Biochemist: This site on a WYL domain-containing protein from Enterobacterales is largely helical, and it mixes greasy and aromatic side chains with charged ones. How does a binder cover the oily parts while satisfying the polar groups beside them? Ours is a nanobody, with each chain numbered sequentially rather than by an antibody scheme.

The target sequence: MNVRLNGLISGLVSYRYALDGRPLRRYPMEQQAQIITDWYILNTHGYIAWCTLKERGNITLDGDTTESVIRSQYQKTLQNFPWR

The starting nanobody: QWQLVESGGGLVQAGGSLRLSCTASGFTFSNAILGWYRQTAGNEREWVALIFSDDLIVYADSVKGRFTISRDNAKNTVYLQMNSLKPEDTAVYYCTADILDEETGTLYRYWGQGTPVTVSS

Structure prediction before any mutation:
């Protein structure tokens, strides 16, 4: 099953990233919006939705994709990010 | 069928203000992730602001404190209020809407055509 993303694959989703302990501000601008959006999908739509997009190539996180691992990694990356 | 139309761009002096609008037709914003991006000549598009369906808002560091994203779901419109404008804010500004079809797991992103903003010194 293929995910059809109008504009997303060509603009955002093709940027690979690793959650390596850097705070969000230390990532390239192209990756920042992708990281935030991928975290939002995980947090709001759940791990199955996140994994579906990962399998289709829309989420390009390198490394371990175990749910507890990625939740911890996103939390660390975004921990001091001002959501307000 | 989905269409995003930006308006409100133009020429403005440094220190000035401008409000961009983006109106959707053919679908409602209420479940969408809405955003503003900008692109300067010779560079990739960069994100400016996002507003999520639960009204979580995030800004790029370069615009935080100067720009405000908001939306009016009744008008299917997202806004970008730009204050204290700098020449570095000169760009074409694009609005986006990301829509997750939960039935199929498909995430669609729609882009407007862009509205140019020039900030003169």
């Amino acid at each position: 099953m293929n995910v059809r993303l109008n504009g997303l694959i060509s603009g955002l989703v093709s940027y690979r990233y690793a959650l390596d302990g850097r705070p969000l501000r230390r990532y390239p601008m192209e990756q920042q919006a992708q990281i935030i959006t991928d975290w939002y999908i995980l947090n709001t739509h759940g791990y199955i939705a996140w994994c579906t997009l990962k399998e289709r190539g829309n989420i390009t996180l390198d490394g371990d994709t175990t749910e507890s691992v990625i939740r911890s990694q996103y939390q660390k990356t975004l921990q001091n990010f001002p959501w307000r | 069928q989905w269409q995003l139309v930006e308006s409100g761009g133009g020429l403005v002096q440094a220190g000035g203000s401008l409000r961009l609008s983006c109106t959707a037709s053919g679908f409602t914003f209420s479940n969408a992730i809405l955003g503003w991006y900008r692109q300067t000549a010779g560079n990739e598009r960069e994100w400016v602001a996002l507003i999520f369906s639960d009204d979580l808002i995030v800004y790029a560091d370069s615009v935080k404190g100067r720009f405000t994203i908001s939306r009016d779901n009744a008008k299917n419109t997202v806004y970008l209020q730009m204050n204290s404008l700098k020449p570095e804010d000169t760009a074409v500004y694009y609005c986006t809407a990301d829509i997750l079809d939960e039935e199929t797991g498909t995430l669609y992103r729609y882009w407007g055509q862009g509205t140019p903003v020039t900030v003169s010194s």

Structural biologist: Every structure and change in binding here is computed, not measured. At the start, the binder's CDR2 loop lies against target I36, W39, Y40, F81 and W83. In its framework, W47 covers target M29, Q32, A33 and I36, while its CDR3 reaches target H45 and R56.

Biochemist: The first step is T106->Q in the binder's CDR3, where threonine grazes target R56. What is the predicted effect on binding?

Structural biologist: None. Glutamine only brushes target L53 and R56, so its extra reach seems to find little to hold. The starting design remains the running best.

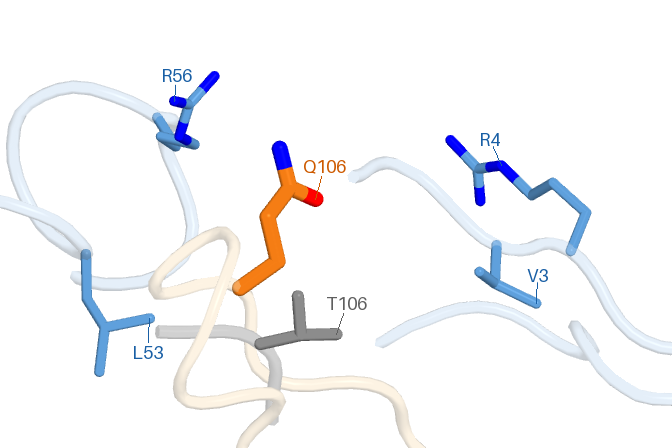
T106->Q, with the old side chain gray, the new one orange, and target V3, R4, L53 and R56 blue. Each close-up shows one of several predicted models, with close polar atoms joined by dashes; the discussion ignores those that don't recur across predictions.

Biochemist: In CDR1, I33 rests against target Y40. Would I33->V be expected to raise or lower binding?

Structural biologist: Lower it, most likely, and by a lot. No reliable pose emerges. Valine is just one carbon smaller, which suggests that the fit against that ring depends on isoleucine's full reach.

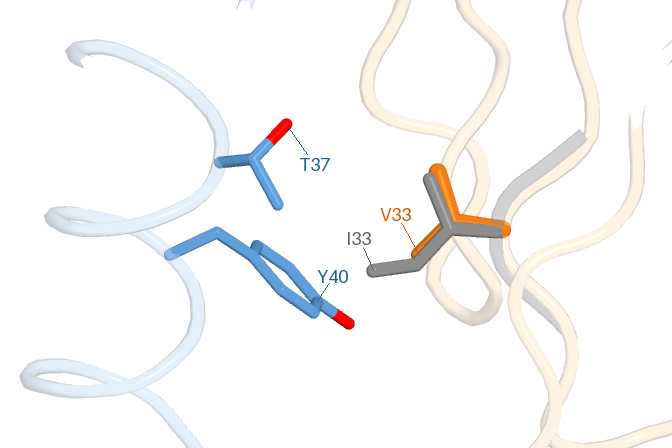
I33->V, laid onto the earlier design's pose, with target T37 and Y40.

Biochemist: Categorise the predicted effect of F29->V with L56->F. F29 in CDR1 has no lasting target contact, and L56 in CDR2 lies against target W39 and W83.

Structural biologist: Strongly affinity-reducing, in the prediction, and the binder cannot be placed with confidence. Phenylalanine might crowd the tryptophans, or valine might undermine CDR1 from within. The two effects cannot be separated.

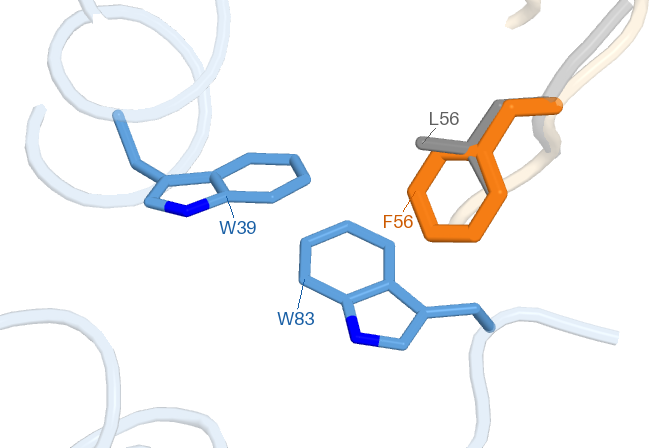
L56->F, laid onto the earlier design's pose, with target W39 and W83.

Biochemist: T104 in CDR3 makes a backbone hydrogen bond to target R56. Give me a verdict on the modelled effect of T104->E.

Structural biologist: Improvement. The pose shifts, and binder L100 gains packing against target L53. The glutamate only skims target R56, so the benefit may come from longer-range charge attraction or from the resettled loop. E104 enters the running best.

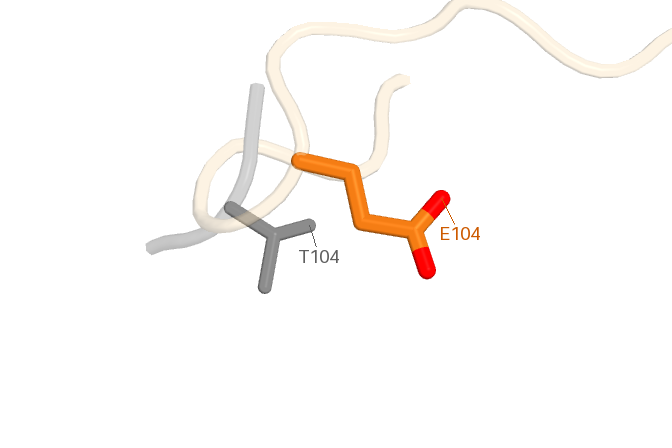
T104->E, with no target residue close enough to be drawn.

Biochemist: Binder L56 now lightly touches target W39, Y40 and W83, as E104 does target R56. Should L56->V with E104->Q raise or lower predicted binding?

Structural biologist: Lower it, most likely. Valine keeps no steady contact, while Q104 recovers the backbone hydrogen bond to target R56. That bond apparently cannot offset the lost charge, the shorter hydrophobic side chain, or both.

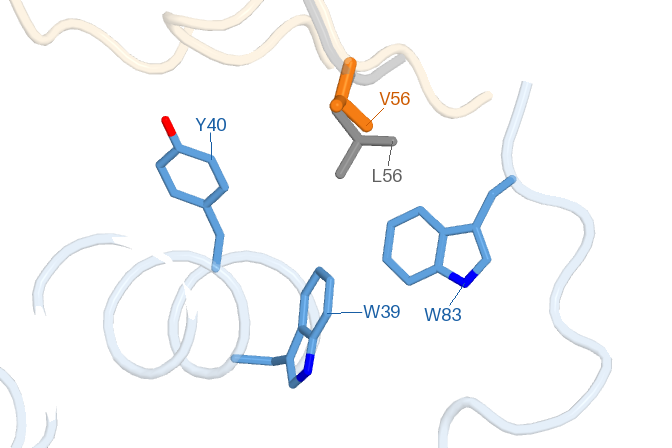
L56->V with target W39, Y40 and W83.

Biochemist: How would you classify I33->A, again at the binder isoleucine that leans on target Y40?

Structural biologist: Predicted to be sharply affinity-reducing, with no trustworthy pose. Valine and alanine both remove bulk and both fare badly, so I infer that isoleucine fills space that matters in this arrangement.

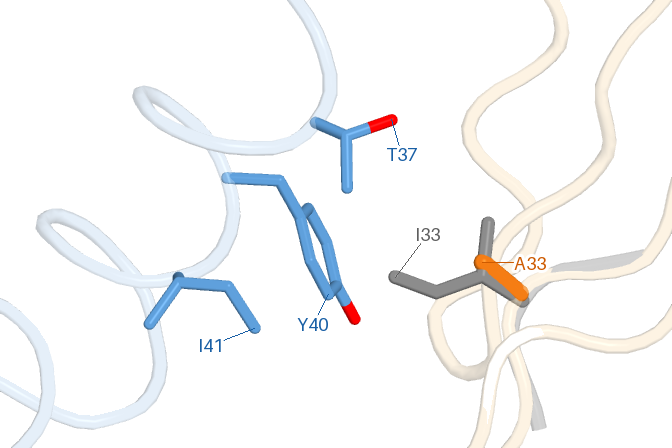
I33->A, laid onto the earlier design's pose, with target T37, Y40 and I41.

Biochemist: D54 in CDR2 also sits against target Y40. What is the computed consequence of D54->T?

Structural biologist: None. Threonine meets the same ring, suggesting that this contact does not need a negative charge. The running best keeps aspartate.

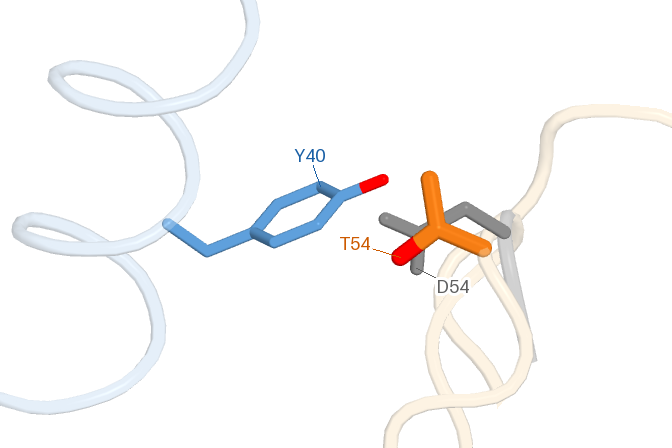
D54->T with target Y40.

Biochemist: This step pairs V58->F with G105->Y. V58 in CDR2 nestles among target I36, F81 and W83, and G105 in CDR3 grazes target T52, L53 and R56. Is binding expected to rise or fall?

Structural biologist: To fall steeply, most likely. The prediction settles on no dependable pose. Each edit puts a large ring where a small residue sits, so crowding is plausible at either position.

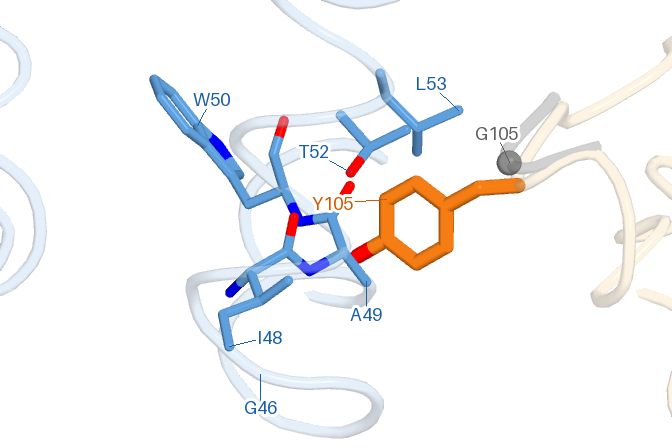
G105->Y, laid onto the earlier design's pose, with target G46, I48, A49, W50, T52 and L53.

Biochemist: Y108 in CDR3 lies against target N2 and R4. Which category fits Y108->L?

Structural biologist: Affinity-neutral, as modelled. Leucine has no persistent contact, and binder T106 loses a hydrogen bond to target R56, but binder E102 gains packing against target H45. Either these changes balance or the tyrosine's contacts contribute little. Y108 stays.

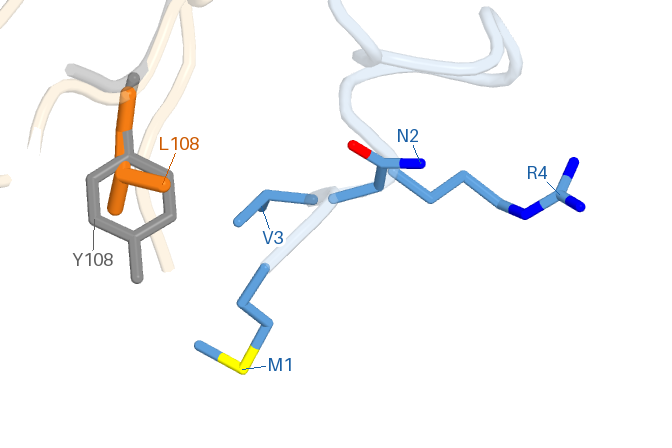
Y108->L with target M1, N2, V3 and R4.

Biochemist: Take D98->Q with L100->Y, both in CDR3. D98 just reaches target T37, and L100 presses against target H45 and L53. A verdict on the prediction?

Structural biologist: Improvement. Both new residues keep the same partners, although binder T106 loses its hydrogen bond to target R56. Tyrosine may cover the histidine and leucine more fully, or glutamine may spare the cost of burying a charge. Neither edit is isolated, and both join the running best.

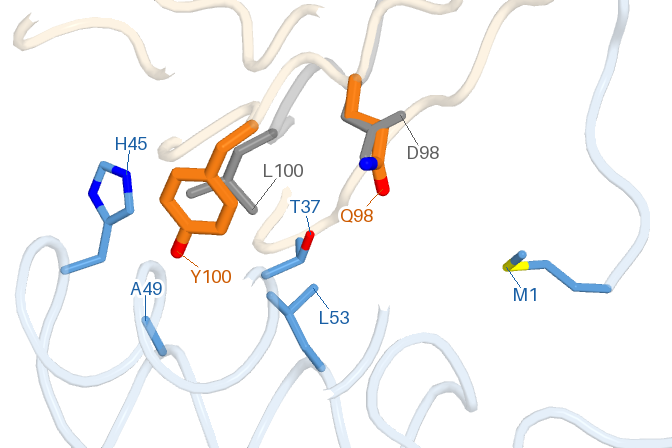
L100->Y and D98->Q with target M1, T37, H45, A49 and L53.

Biochemist: In that design, binder L56 rests on target W39 and W83. Would L56->E be expected to strengthen or weaken binding?

Structural biologist: Neither; it would likely leave binding unchanged. Glutamate makes no stable contact. Elsewhere, binder E44 gains packing against target E30, and binder L107 loses it against target N58. The leucine's hold on the tryptophans seems dispensable, though the edit is not kept.

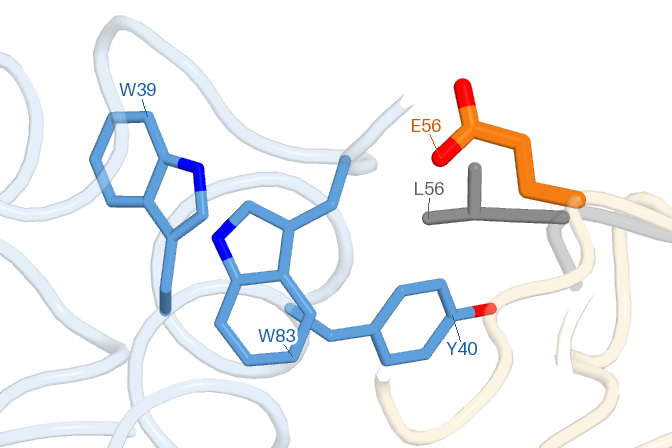
L56->E with target W39, Y40 and W83.

Biochemist: Categorise F52->L with V58->N, both in CDR2. F52 contacts target I36 and Y40, and V58 contacts target I36, F81 and W83.

Structural biologist: Heavily affinity-reducing, by prediction. Leucine keeps both partners, and asparagine meets target I36, F81 and P82, but the pose shifts. Despite new packing elsewhere, binder W47, S53 and L107 lose their hydrogen bonds to target Q32, Y40 and N58, respectively. One possible cost is an amide stripped of water among hydrophobic neighbours.

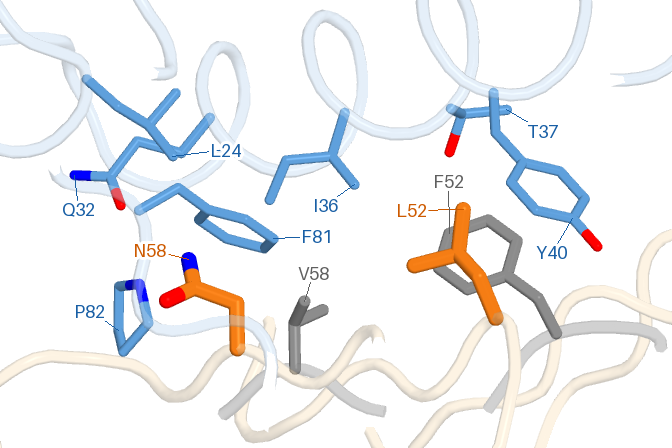
V58->N and F52->L with target L24, Q32, I36, T37, Y40, F81 and P82.

Biochemist: In the running best, G105 has a backbone hydrogen bond to target R56. Sum up the computed effect of G105->D.

Structural biologist: Decline. Aspartate keeps that bond and adds packing against target T52. Binder L56 also gains target P82, while binder L107 loses its packing against target N58. These contacts do not clearly explain the drop, but an acid near an arginine is no guarantee of a gain.

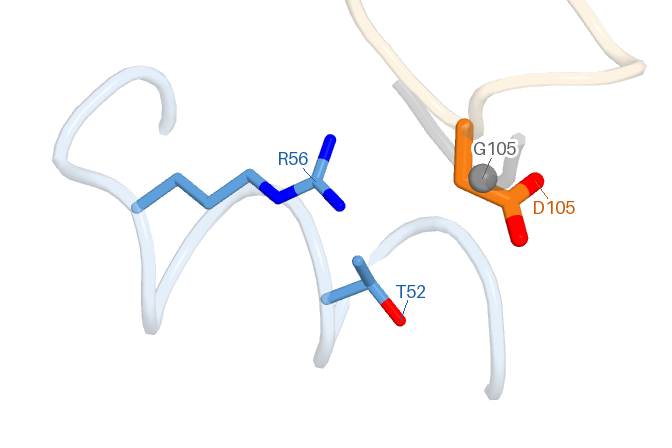
G105->D with target T52 and R56.

Biochemist: Now take F52->L alone, replacing the binder ring that touches target I36 and Y40. Does predicted binding go up or down?

Structural biologist: Neither, most likely. Leucine contacts target I36, Y40 and F81, with a backbone hydrogen bond to that tyrosine, while binder S53 loses its own bond there. F52 stays, but its aromatic ring appears optional. That points to V58->N, alone or in combination, as the trouble in the earlier pair.

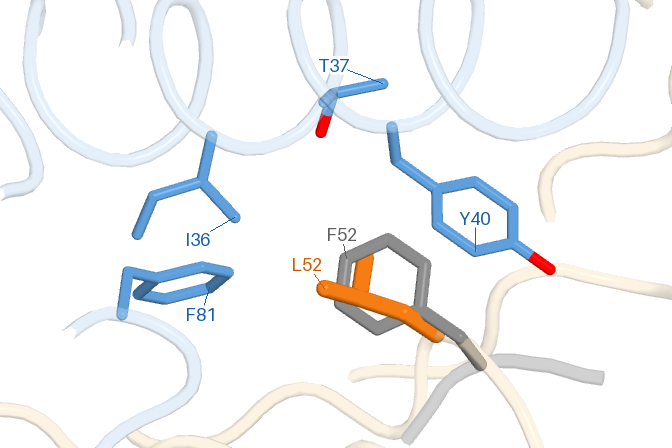
F52->L with target I36, T37, Y40 and F81.

Biochemist: How do you class V58->M with L107->Y? Binder V58 sits against target I36, F81 and W83, and L107 in CDR3 holds target N58 through packing and a backbone hydrogen bond.

Structural biologist: Computed to be severely affinity-reducing. Methionine retains target I36 and F81. Tyrosine hydrogen-bonds to target Q34 and lies against target I41, L53 and N58. However, the pose moves, costing binder W47 its packing against target I36, binder S53 its bond to target Y40, and binder D61 its salt bridge to target R25. Either larger side chain could be levering the binder out of position.

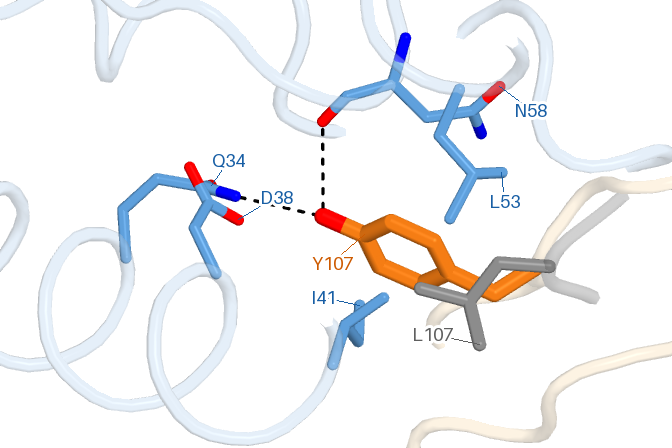
L107->Y with target Q34, D38, I41, L53 and N58.

Biochemist: S53 in CDR2 hydrogen-bonds to target Y40. What verdict describes the predicted result of S53->Y?

Structural biologist: Improvement. The new ring lies against target Y40, T44 and H45, with a backbone hydrogen bond to the first and a further hydrogen bond to the histidine. Target Y40 also gains two hydrogen bonds from binder D54 and packing from binder L56, while losing binder I33. Tyrosine probably helps by combining a broad surface with a polar tip that reaches farther than serine's. This becomes the running best.

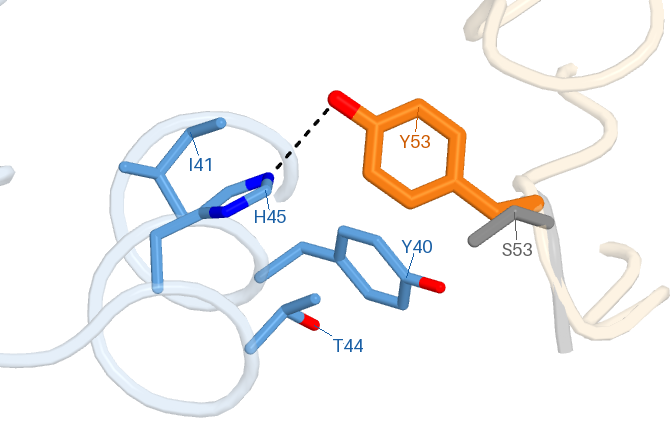
S53->Y with target Y40, I41, T44 and H45.

Biochemist: With binder D54 now touching target Y40 and hydrogen-bonded to it twice, would you expect D54->W to raise or lower binding?

Structural biologist: Lower it, most likely. Tryptophan holds no consistent target contact. A compact polar residue seems to suit this spot, whereas the bulky indole presumably cannot take up the same geometry.

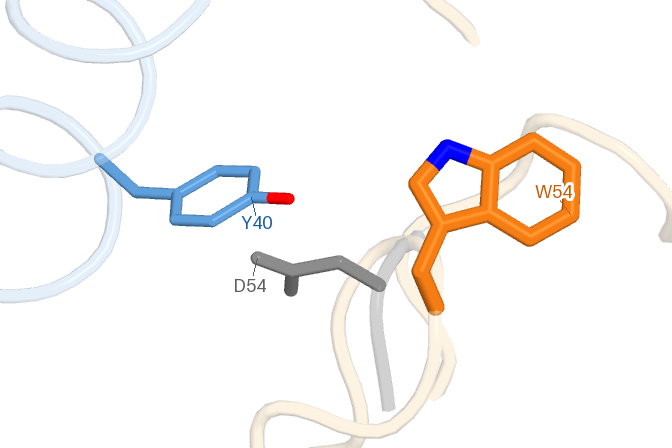
D54->W with target Y40.

Biochemist: Binder G105 now just brushes target T52, L53 and R56. Which category does G105->Q fall into?

Structural biologist: Affinity-neutral, in the prediction. Glutamine makes a backbone hydrogen bond to target R56 without evident benefit. Glycine is therefore probably not essential here, but it stays.

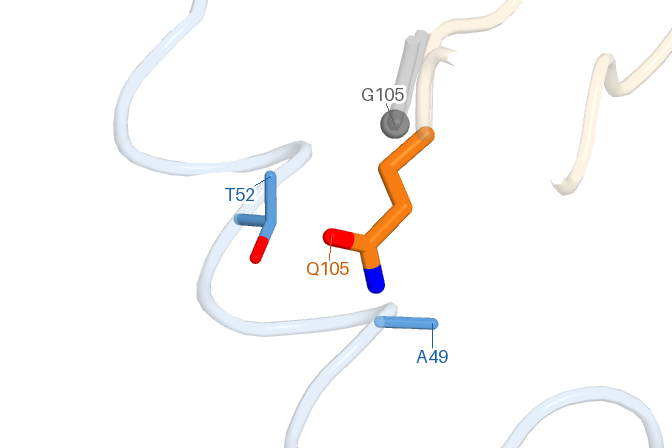
G105->Q with target A49 and T52.

Biochemist: Which design comes out best overall?

Structural biologist: The one carrying S53->Y, D98->Q, L100->Y and T104->E. It is predicted to bind far better than the start, and its interface is modelled with confidence.

Its sequence: QWQLVESGGGLVQAGGSLRLSCTASGFTFSNAILGWYRQTAGNEREWVALIFYDDLIVYADSVKGRFTISRDNAKNTVYLQMNSLKPEDTAVYYCTAQIYDEEEGTLYRYWGQGTPVTVSS

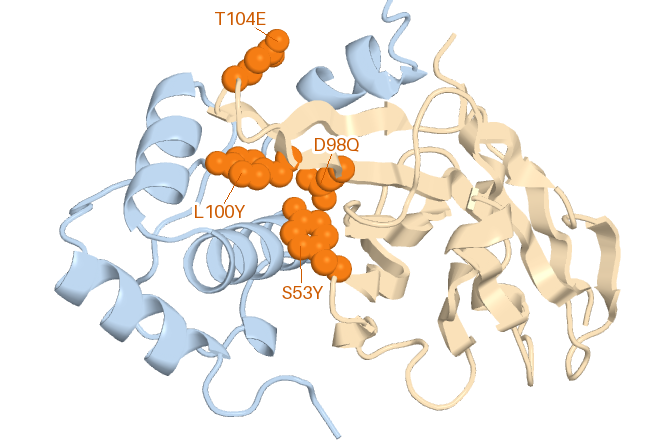
The whole final complex, with the target pale blue, the binder pale orange, and side chains that differ from the start as orange spheres.

Biochemist: So what does this target want from a binder?

Structural biologist: The predictions favor hydrophobic cover over target I36 and F81, with packing and hydrogen bonds around target Y40 and H45. On the binder, that means phenylalanine or leucine at 52, tyrosine at 53, a compact polar residue at 54 and valine at 58. In CDR3, they favor Q98 and Y100 as a pair, and glutamate at 104. Framework W47 and the salt bridge from binder D61 to target R25 extend the modelled interface, although no edit tests them directly.

Binder positions 56, 106 and 108 each tolerate a substitution. The predictions argue against shrinking binder I33, at least while it touches target Y40, and against tryptophan at binder position 54 or aspartate at 105. They also favor leaving binder V58 alone: every variant replacing it with something larger or more polar fares far worse, though each carries a second edit.